Redesigning a three-helix binder for a TetR/AcrR-family regulator domain

The surface covered by the binder is a largely apolar patch of helices bordered by a long loop. It belongs to a TetR/AcrR family transcriptional regulator C-terminal domain-containing protein from Micromonospora. Nobody measured binding here: the structures and the effects of every replacement are computed by a structure prediction model.

Target sequence: MPIPDVTDNWPEDIRVLVRGWRAAMLGHPWAPGLVGRPMLGPNVLARTEFLQSALVRGGCRGRQLAVVTRVLASYVIGASLTEATWRRTADPDARAAARAHVTASADAYPTLNASGHLDDSRWDDDLLFEAGLDGILRSAAPPRSGEVPPLP

Starting binder sequence: SNYSEAEKEEIIDDVMEDIVEEVRDKLREIVEGDDSPVEILEKLLEFLRKKLREKILEKYGEVSEEDIEDILDMISDEVEYIAQAFYLAQ

Computed backbone of the complex, before any changes:
Amino acid sequence: MPIPDVTDNWPEDIRVLVRGWRAAMLGHPWAPGLVGRPMLGPNVLARTEFLQSALVRGGCRGRQLAVVTRVLASYVIGASLTEATWRRTADPDARAAARAHVTASADAYPTLNASGHLDDSRWDDDLLFEAGLDGILRSAAPPRSGEVPPLP
Amino acid sequence: SNYSEAEKEEIIDDVMEDIVEEVRDKLREIVEGDDSPVEILEKLLEFLRKKLREKILEKYGEVSEEDIEDILDMISDEVEYIAQAFYLAQ
Repeated sequence: MPIPDVTDNWPEDIRVLVRGWRAAMLGHPWAPGLVGRPMLGPNVLARTEFLQSALVRGGCRGRQLAVVTRVLASYVIGASLTEATWRRTADPDARAAARAHVTASADAYPTLNASGHLDDSRWDDDLLFEAGLDGILRSAAPPRSGEVPPLP
Repeated sequence: SNYSEAEKEEIIDDVMEDIVEEVRDKLREIVEGDDSPVEILEKLLEFLRKKLREKILEKYGEVSEEDIEDILDMISDEVEYIAQAFYLAQ
């Protein structure tokens, strides 16, 4: 996928790039083990420029720019590798048994029952990924009136 | 005779199953040298494109040169996306 076009919607510019990272990792589970080393090139730098310029347009500066950049990349790597592992090694009987145990043991697991832990109908991988991405992007934006400022 | 983007991804997945160990071994060789991060990526992509082209022609015989170049560009872009993420996470 080519580098996305710059738009007047900086959060969506970042979402397009980040979805590209996730799609590449989910589609090529062999690749993270190979490229987990310092590798650089003009296209790597150009995509990095696109990403950081979008964050700057959103008001991200200084240490916050470095933090959000690292958090975005780390989140995608962790979420994508975890999802890829579950796809390859899924055990639906063991998962169903664990969910049944949690459901039957409400006194032991009140929070897991309230959240629907292990309930795929409530916890879709795509929805959770996008919600996590939205949370990261909200942390990058300048605070609205009355909100607690993000870390510097 | 053109393949859809999804069909090209299926070809990549199919062929990569056959060559992944060879690519991994080549990368070990590359990283044992004195190459810079830029040279490492260049050599990896060069080797990957060469091996994919050879294997696509072996398995899929009648894929056009245009479709082959599209497939090679697709995997090059995807490897570079993944490399970017790891670069930024460090």

On the target, helical residues Leu17, Trp21, Ala24, Arg47, Thr48 and Ile77 form the floor of the site, and the loop around His28 to Gly41 forms its rim. In the starting model, the binder's helix 1 ran along the rim near Trp30 and Leu34, its helix 2 covered Pro38, Met39 and Leu40, and its helix 3 crossed the floor. The starting design was the first baseline, and each round changed the baseline of the moment.

1. Round 1 tested Tyr81→Ile + Gln84→Phe, both in binder helix 3. The double variant should bind the target less tightly than the baseline, so it was set aside. Tyr81 had rested against target Met1, Leu17, Trp21 and Arg47; Ile81 kept most of these neighbors but lost Leu17. Gln84 had hydrogen-bonded through its side chain to Trp21, Thr48 and the backbone of Arg47, and Phe84 replaced those bonds with apolar contacts. Loss of the aromatic ring at 81 may have contributed, but the pair was not separated.

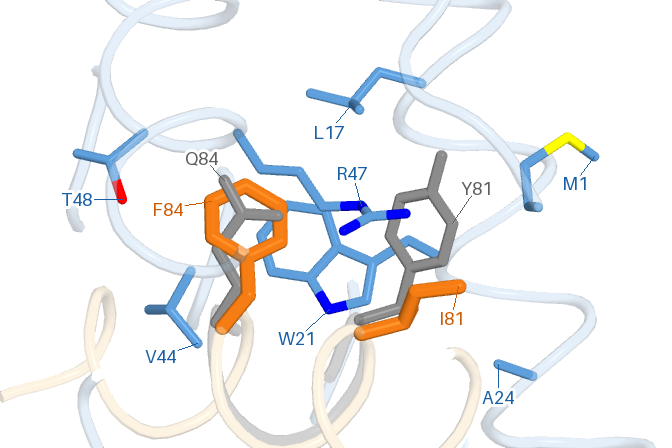
Tyr81→Ile + Gln84→Phe, with the old side chains in gray, the new ones in orange and target residues Met1, Leu17, Trp21, Ala24, Val44, Arg47 and Thr48 in blue. In every panel, a dashed line is a polar contact in that particular model; only those that persist from model to model count as bonds in the text.

2. Round 2 tested Leu27→Lys in helix 1. Binding of the target by this binder after the replacement was predicted to improve, and Lys27 entered the baseline. Leu27 had touched Leu34 and Met39 on the target's loop. Lys27 stayed against Leu34, exchanged Met39 for Arg37, and its side chain hydrogen-bonded to the backbone of Gly33. A likely reason is that lysine combines a long aliphatic stretch, suited to Leu34, with a polar end that can use exposed loop backbone.

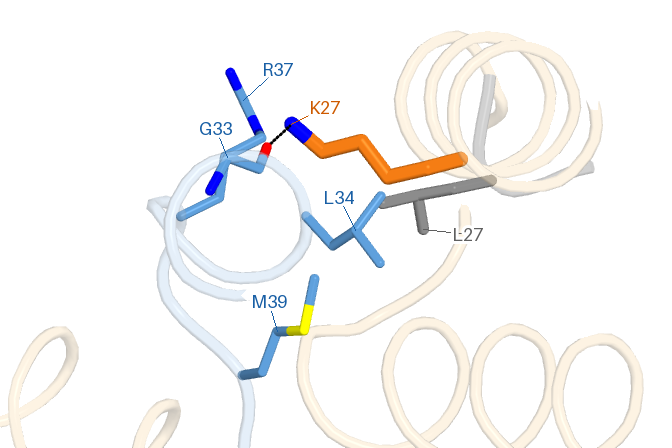
Leu27→Lys beside target residues Gly33, Leu34, Arg37 and Met39.

3. Round 3 tested Val20→Ala in helix 1. If this replacement is made, binding to the target is likely to be poorer, and Val20 was retained. Val20 had only a marginal contact with target Trp30, and Ala20 had no lasting contact at all. Elsewhere, binder Ile75 lost its contact with His28. The smaller side chain probably left less apolar surface facing the tryptophan.

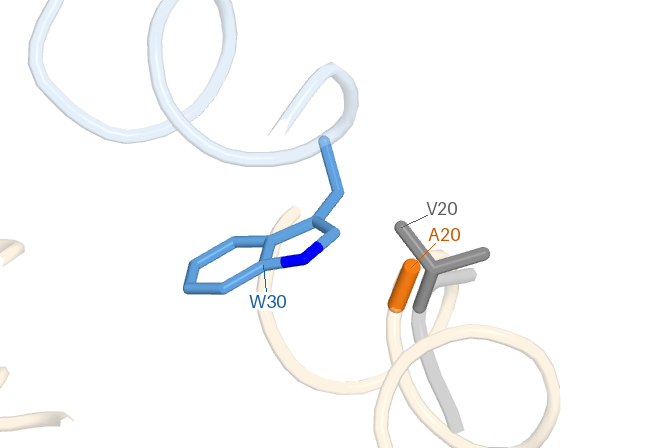
Val20→Ala beside target residue Trp30.

4. Round 4 tested Leu88→Glu near the end of helix 3. The variant should bind the target less tightly than the baseline, and Leu88 stayed. Leu88 had sat against target Trp21, Thr48 and Thr69. Glu88 kept all three, added Leu51 and formed a side-chain hydrogen bond with Thr48. Nearby, Gln84 lost its contact with Val44 and its hydrogen bond to Thr48. The local contacts at 88 do not account for the weaker prediction.

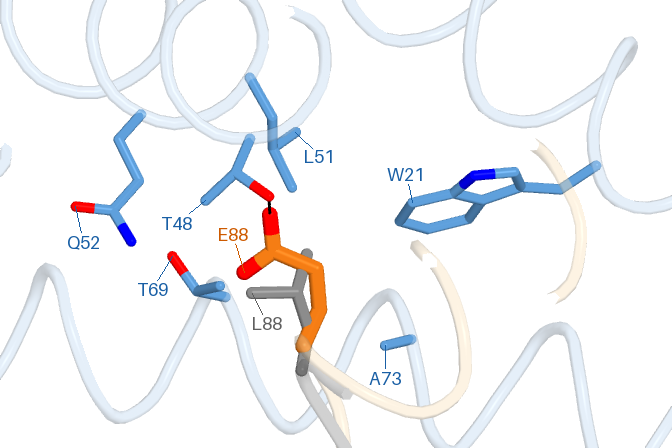
Leu88→Glu beside target residues Trp21, Thr48, Leu51, Gln52, Thr69 and Ala73.

5. Round 5 tested Tyr81→Phe + Gln84→Ala in helix 3. Binding of the target by this binder after the two replacements was predicted to improve, and both were carried forward. Tyr81 had touched Met1, Leu17, Gly20, Trp21 and Arg47, with a side-chain hydrogen bond to the backbone of Leu17. Phe81 gave up that bond but kept every one of those neighbors, added Ala24, and retained its own backbone hydrogen bond to Trp21. Ala84 lost the glutamine's hydrogen bonds and its contact with Trp21, keeping Val44 and Arg47. An aromatic ring without a hydroxyl may suit this mostly apolar pocket, though the share due to each replacement is unknown.

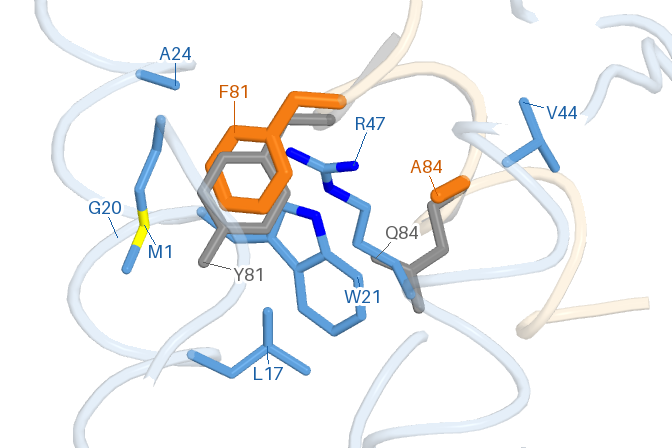
Tyr81→Phe + Gln84→Ala beside target residues Met1, Leu17, Gly20, Trp21, Ala24, Val44 and Arg47.

6. Round 6 tested Phe86→Trp in helix 3. If this replacement is made, binding to the target is likely to be poorer, and Phe86 was kept. Phe86 had lain against target Pro32, Val35, Gly36 and Ile77. Trp86 held all four and reached Met25 and Leu81 as well, while binder Leu44 lost Leu34. More contacts did not bring a better prediction; the larger side chain may simply have been too bulky for the space.

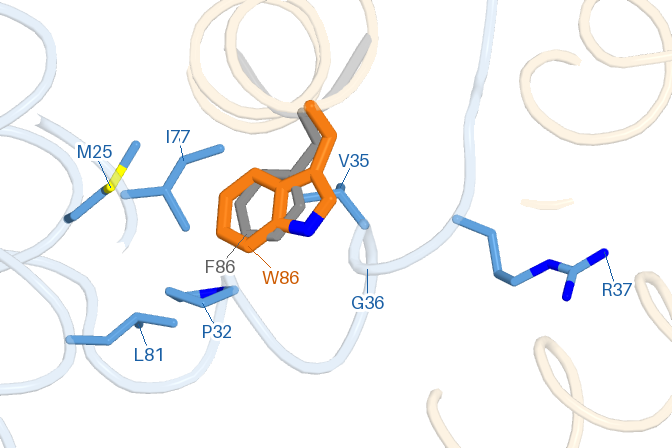
Phe86→Trp beside target residues Met25, Pro32, Val35, Gly36, Arg37, Ile77 and Leu81.

7. Round 7 tested Ala85→Gln in helix 3. The variant should bind the target much less tightly than the baseline, and Ala85 was retained. Ala85 had nestled against target Trp21 and Ile77. Gln85 kept both and added Met25, but Ile82 lost its own contact with Met25 and Lys27 lost Leu34. A long polar side chain was probably a poor replacement for a small apolar one among these greasy neighbors.

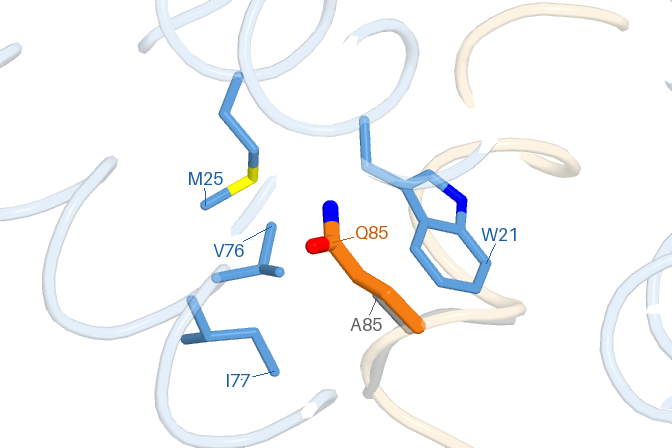
Ala85→Gln beside target residues Trp21, Met25, Val76 and Ile77.

8. Round 8 tested Phe81→Asp in helix 3. Binding of the target by this binder after the replacement was predicted to deteriorate, so Phe81 remained. The phenylalanine had spanned Met1, Leu17, Gly20, Trp21, Ala24 and Arg47. Asp81 formed a salt bridge with Arg47 and a side-chain hydrogen bond to Trp21, and the backbone hydrogen bond to Trp21 survived, but the apolar contacts disappeared. The new polar interactions apparently did not repay the lost aromatic surface.

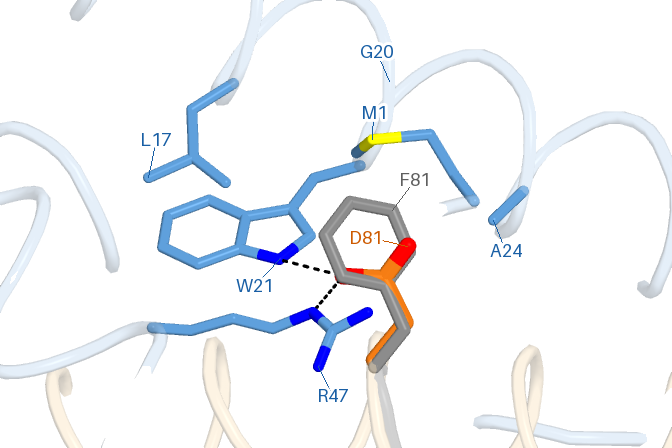
Phe81→Asp beside target residues Met1, Leu17, Gly20, Trp21, Ala24 and Arg47.

9. Round 9 tested Leu44→Ile in helix 2. If this replacement is made, binding to the target is likely to be comparable, and the baseline was left unchanged. Leu44 had touched target Leu34 and Met39, whereas Ile44 touched only Met39. Binder Tyr87 gained a contact with Leu45. The two side chains are similar in size and equally apolar, which fits the small effect.

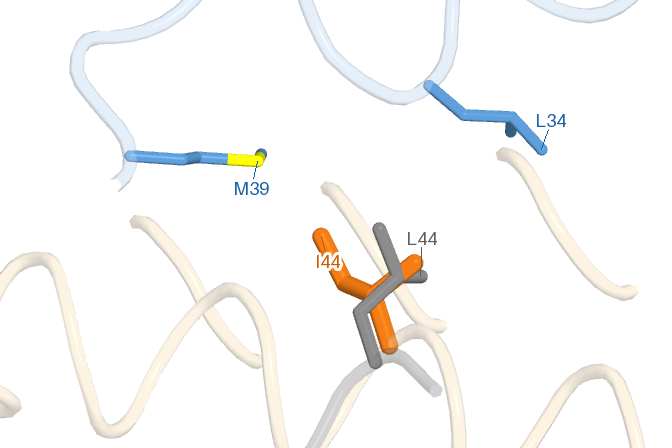
Leu44→Ile beside target residues Leu34 and Met39.

10. Round 10 tested Tyr87→Phe in helix 3. The variant should bind the target about as well as the baseline, and Tyr87 was kept. Tyr87 had rested on target Leu40, Val44 and Thr48; Phe87 held Leu40 and Thr48 but lost Val44. The tyrosine had shown no hydrogen bond to the target here, so removing its hydroxyl may have cost little.

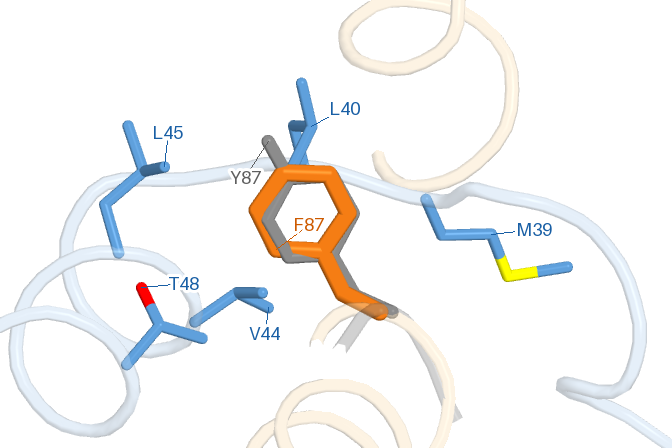
Tyr87→Phe beside target residues Met39, Leu40, Val44, Leu45 and Thr48.

11. Round 11 tested Glu78→Ile in helix 3. Binding of the target by this binder after the replacement was predicted to improve, and Ile78 joined the baseline. Glu78 had touched His28 and hydrogen-bonded through its side chain to the backbone of Met1. Ile78 dropped that bond, stayed against His28 and gained Trp30. In helix 1, Glu9 now touched His28, Ile12 touched Trp30 and Asp13 hydrogen-bonded to His28. An apolar side chain probably suits the tryptophan better than a charged one.

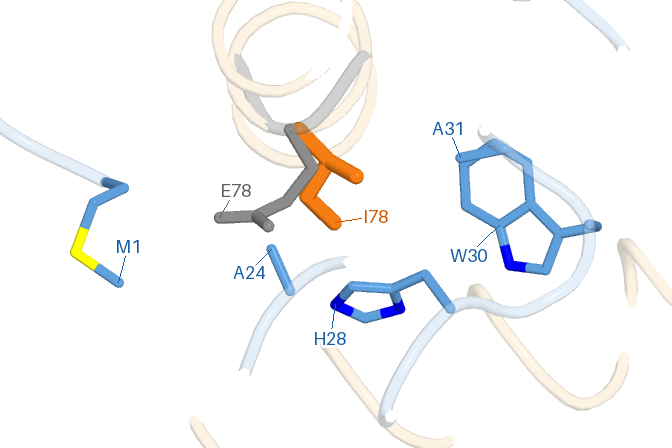
Glu78→Ile beside target residues Met1, Ala24, His28, Trp30 and Ala31.

12. Round 12 tested Glu80→His in helix 3. If this replacement is made, binding to the target is likely to be poorer, and Glu80 stayed. Both side chains touched target Asn43 and hydrogen-bonded to it. Lys27 gained hydrogen bonds to the loop backbone, while Pro37 lost its contact with Pro38. These contacts offer no clear explanation for the result.

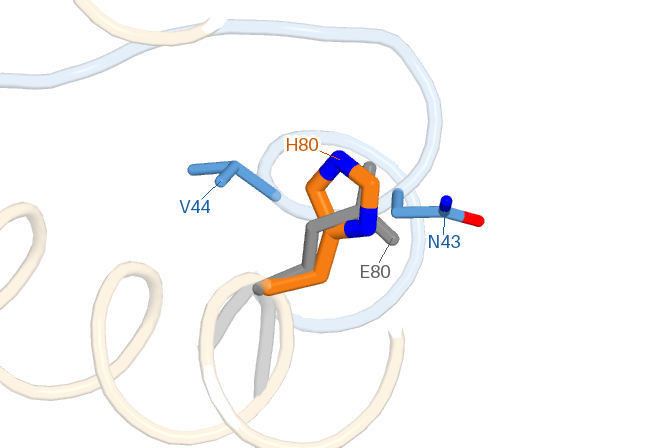
Glu80→His beside target residues Asn43 and Val44.

13. Round 13 tested Tyr87→Trp in helix 3. The variant should bind the target about as well as the baseline, which again kept Tyr87. Trp87 retained the tyrosine's contacts with Leu40 and Val44 and exchanged Thr48 for Pro38. Elsewhere, Pro37 lost its contact with Leu40. The aromatic character was preserved, which may be why little changed.

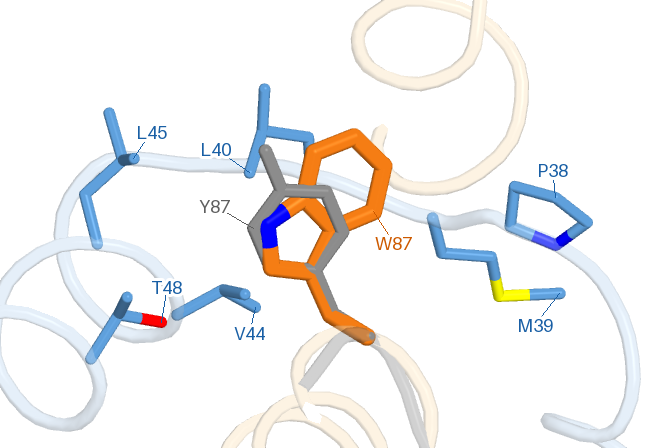
Tyr87→Trp beside target residues Pro38, Met39, Leu40, Val44, Leu45 and Thr48.

14. Round 14 tested Asp13→Asn in helix 1. Binding of the target by this binder after the replacement was predicted to remain comparable, so Asp13 was retained. The aspartate had hydrogen-bonded to target His28 and Trp30. Asn13 preserved both bonds and added one from its side chain to the backbone of Gly27. The negative charge therefore seems to matter little here, since a neutral polar side chain kept the same partners.

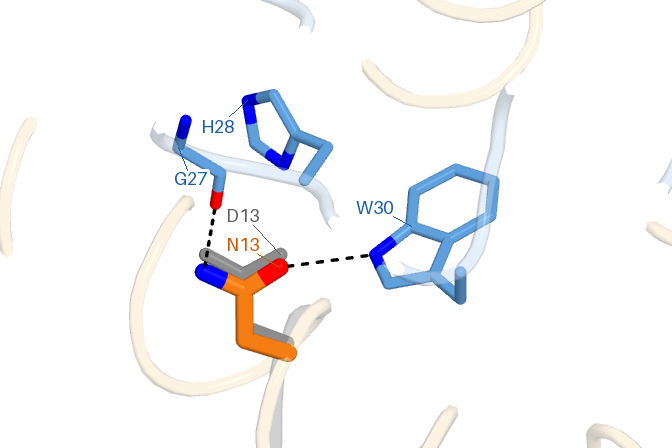
Asp13→Asn beside target residues Gly27, His28 and Trp30.

15. Round 15 tested Arg24→Met + Phe81→Val, in helices 1 and 3. If both replacements are made, binding to the target is likely to be poorer, and neither was adopted. Met24 kept the arginine's contact with Leu34 and added Gly33. Val81 held Met1, Arg47 and the backbone hydrogen bond to Trp21, but lost contact with Leu17, Gly20 and Ala24 and its packing against Trp21. The smaller, non-aromatic side chain at 81 is a plausible cause, though the effect of Met24 was not isolated.

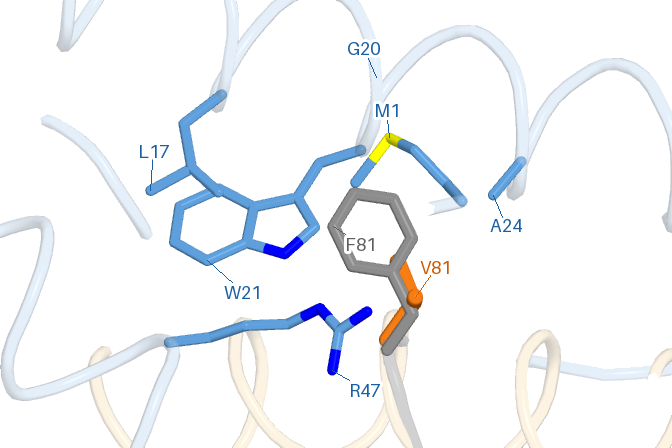
Phe81→Val, from the round that also changed Arg24, beside target residues Met1, Leu17, Gly20, Trp21, Ala24 and Arg47.

16. Round 16 tested Leu88→Asp in helix 3. The variant should bind the target about as well as the baseline, and Leu88 was kept. Leu88 had touched Trp21, Thr48, Leu51 and Thr69. Asp88 lost Trp21 and Leu51, kept both threonines and hydrogen-bonded to Thr48. Glu88 had been predicted to do worse against an earlier baseline, despite holding more contacts, so the contacts do not explain the difference.

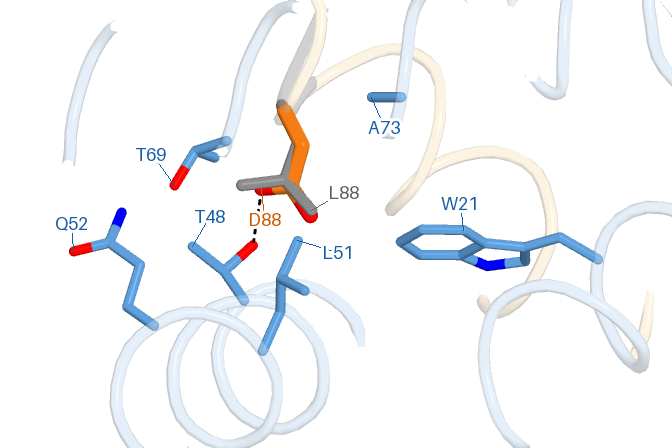
Leu88→Asp beside target residues Trp21, Thr48, Leu51, Gln52, Thr69 and Ala73.

The overall best was the baseline left by round 11, carrying Leu27→Lys, Tyr81→Phe, Gln84→Ala and Glu78→Ile. It was predicted to bind far more tightly than the starting design.

Final binder sequence: SNYSEAEKEEIIDDVMEDIVEEVRDKKREIVEGDDSPVEILEKLLEFLRKKLREKILEKYGEVSEEDIEDILDMISDIVEFIAAAFYLAQ

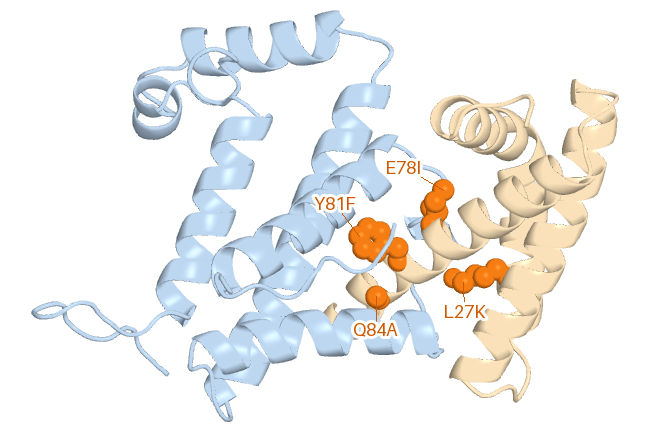
The whole final complex, with the target in pale blue, the binder in pale orange and the side chains that differ from the start as orange spheres.

What this target wants from a binder, as far as the predictions go, is an apolar helix across its floor and a mixed one along its rim. Position 81 matters most clearly: the models favor phenylalanine in the pocket around Leu17, Trp21 and Ala24, and aspartate did worse there. Isoleucine and valine also appeared in weaker variants, but always with a second replacement. Alanine at 84 is acceptable alongside Phe81, though its own contribution is unknown.

Position 85 favors a small apolar side chain, and long, polar glutamine is the replacement to avoid most firmly. Position 86 favors phenylalanine over tryptophan. Near Trp30, the predictions favor isoleucine at 78 and valine rather than alanine at 20. At the loop, lysine at 27 was favored over leucine, although its hydrogen bond to Gly33 was absent from the final model, so that bond may not be the whole reason.

Other positions are more tolerant. Position 87 accepted any of the three aromatic residues tried, position 44 accepted leucine or isoleucine, and position 13 accepted aspartate or asparagine. Glutamate is favored over histidine at 80, for reasons the contacts do not show. At 88, leucine is the safe choice: aspartate was comparable, glutamate was poorer, and the two were tried in different baselines. The broader caution is that added contacts or hydrogen bonds did not reliably bring a better prediction.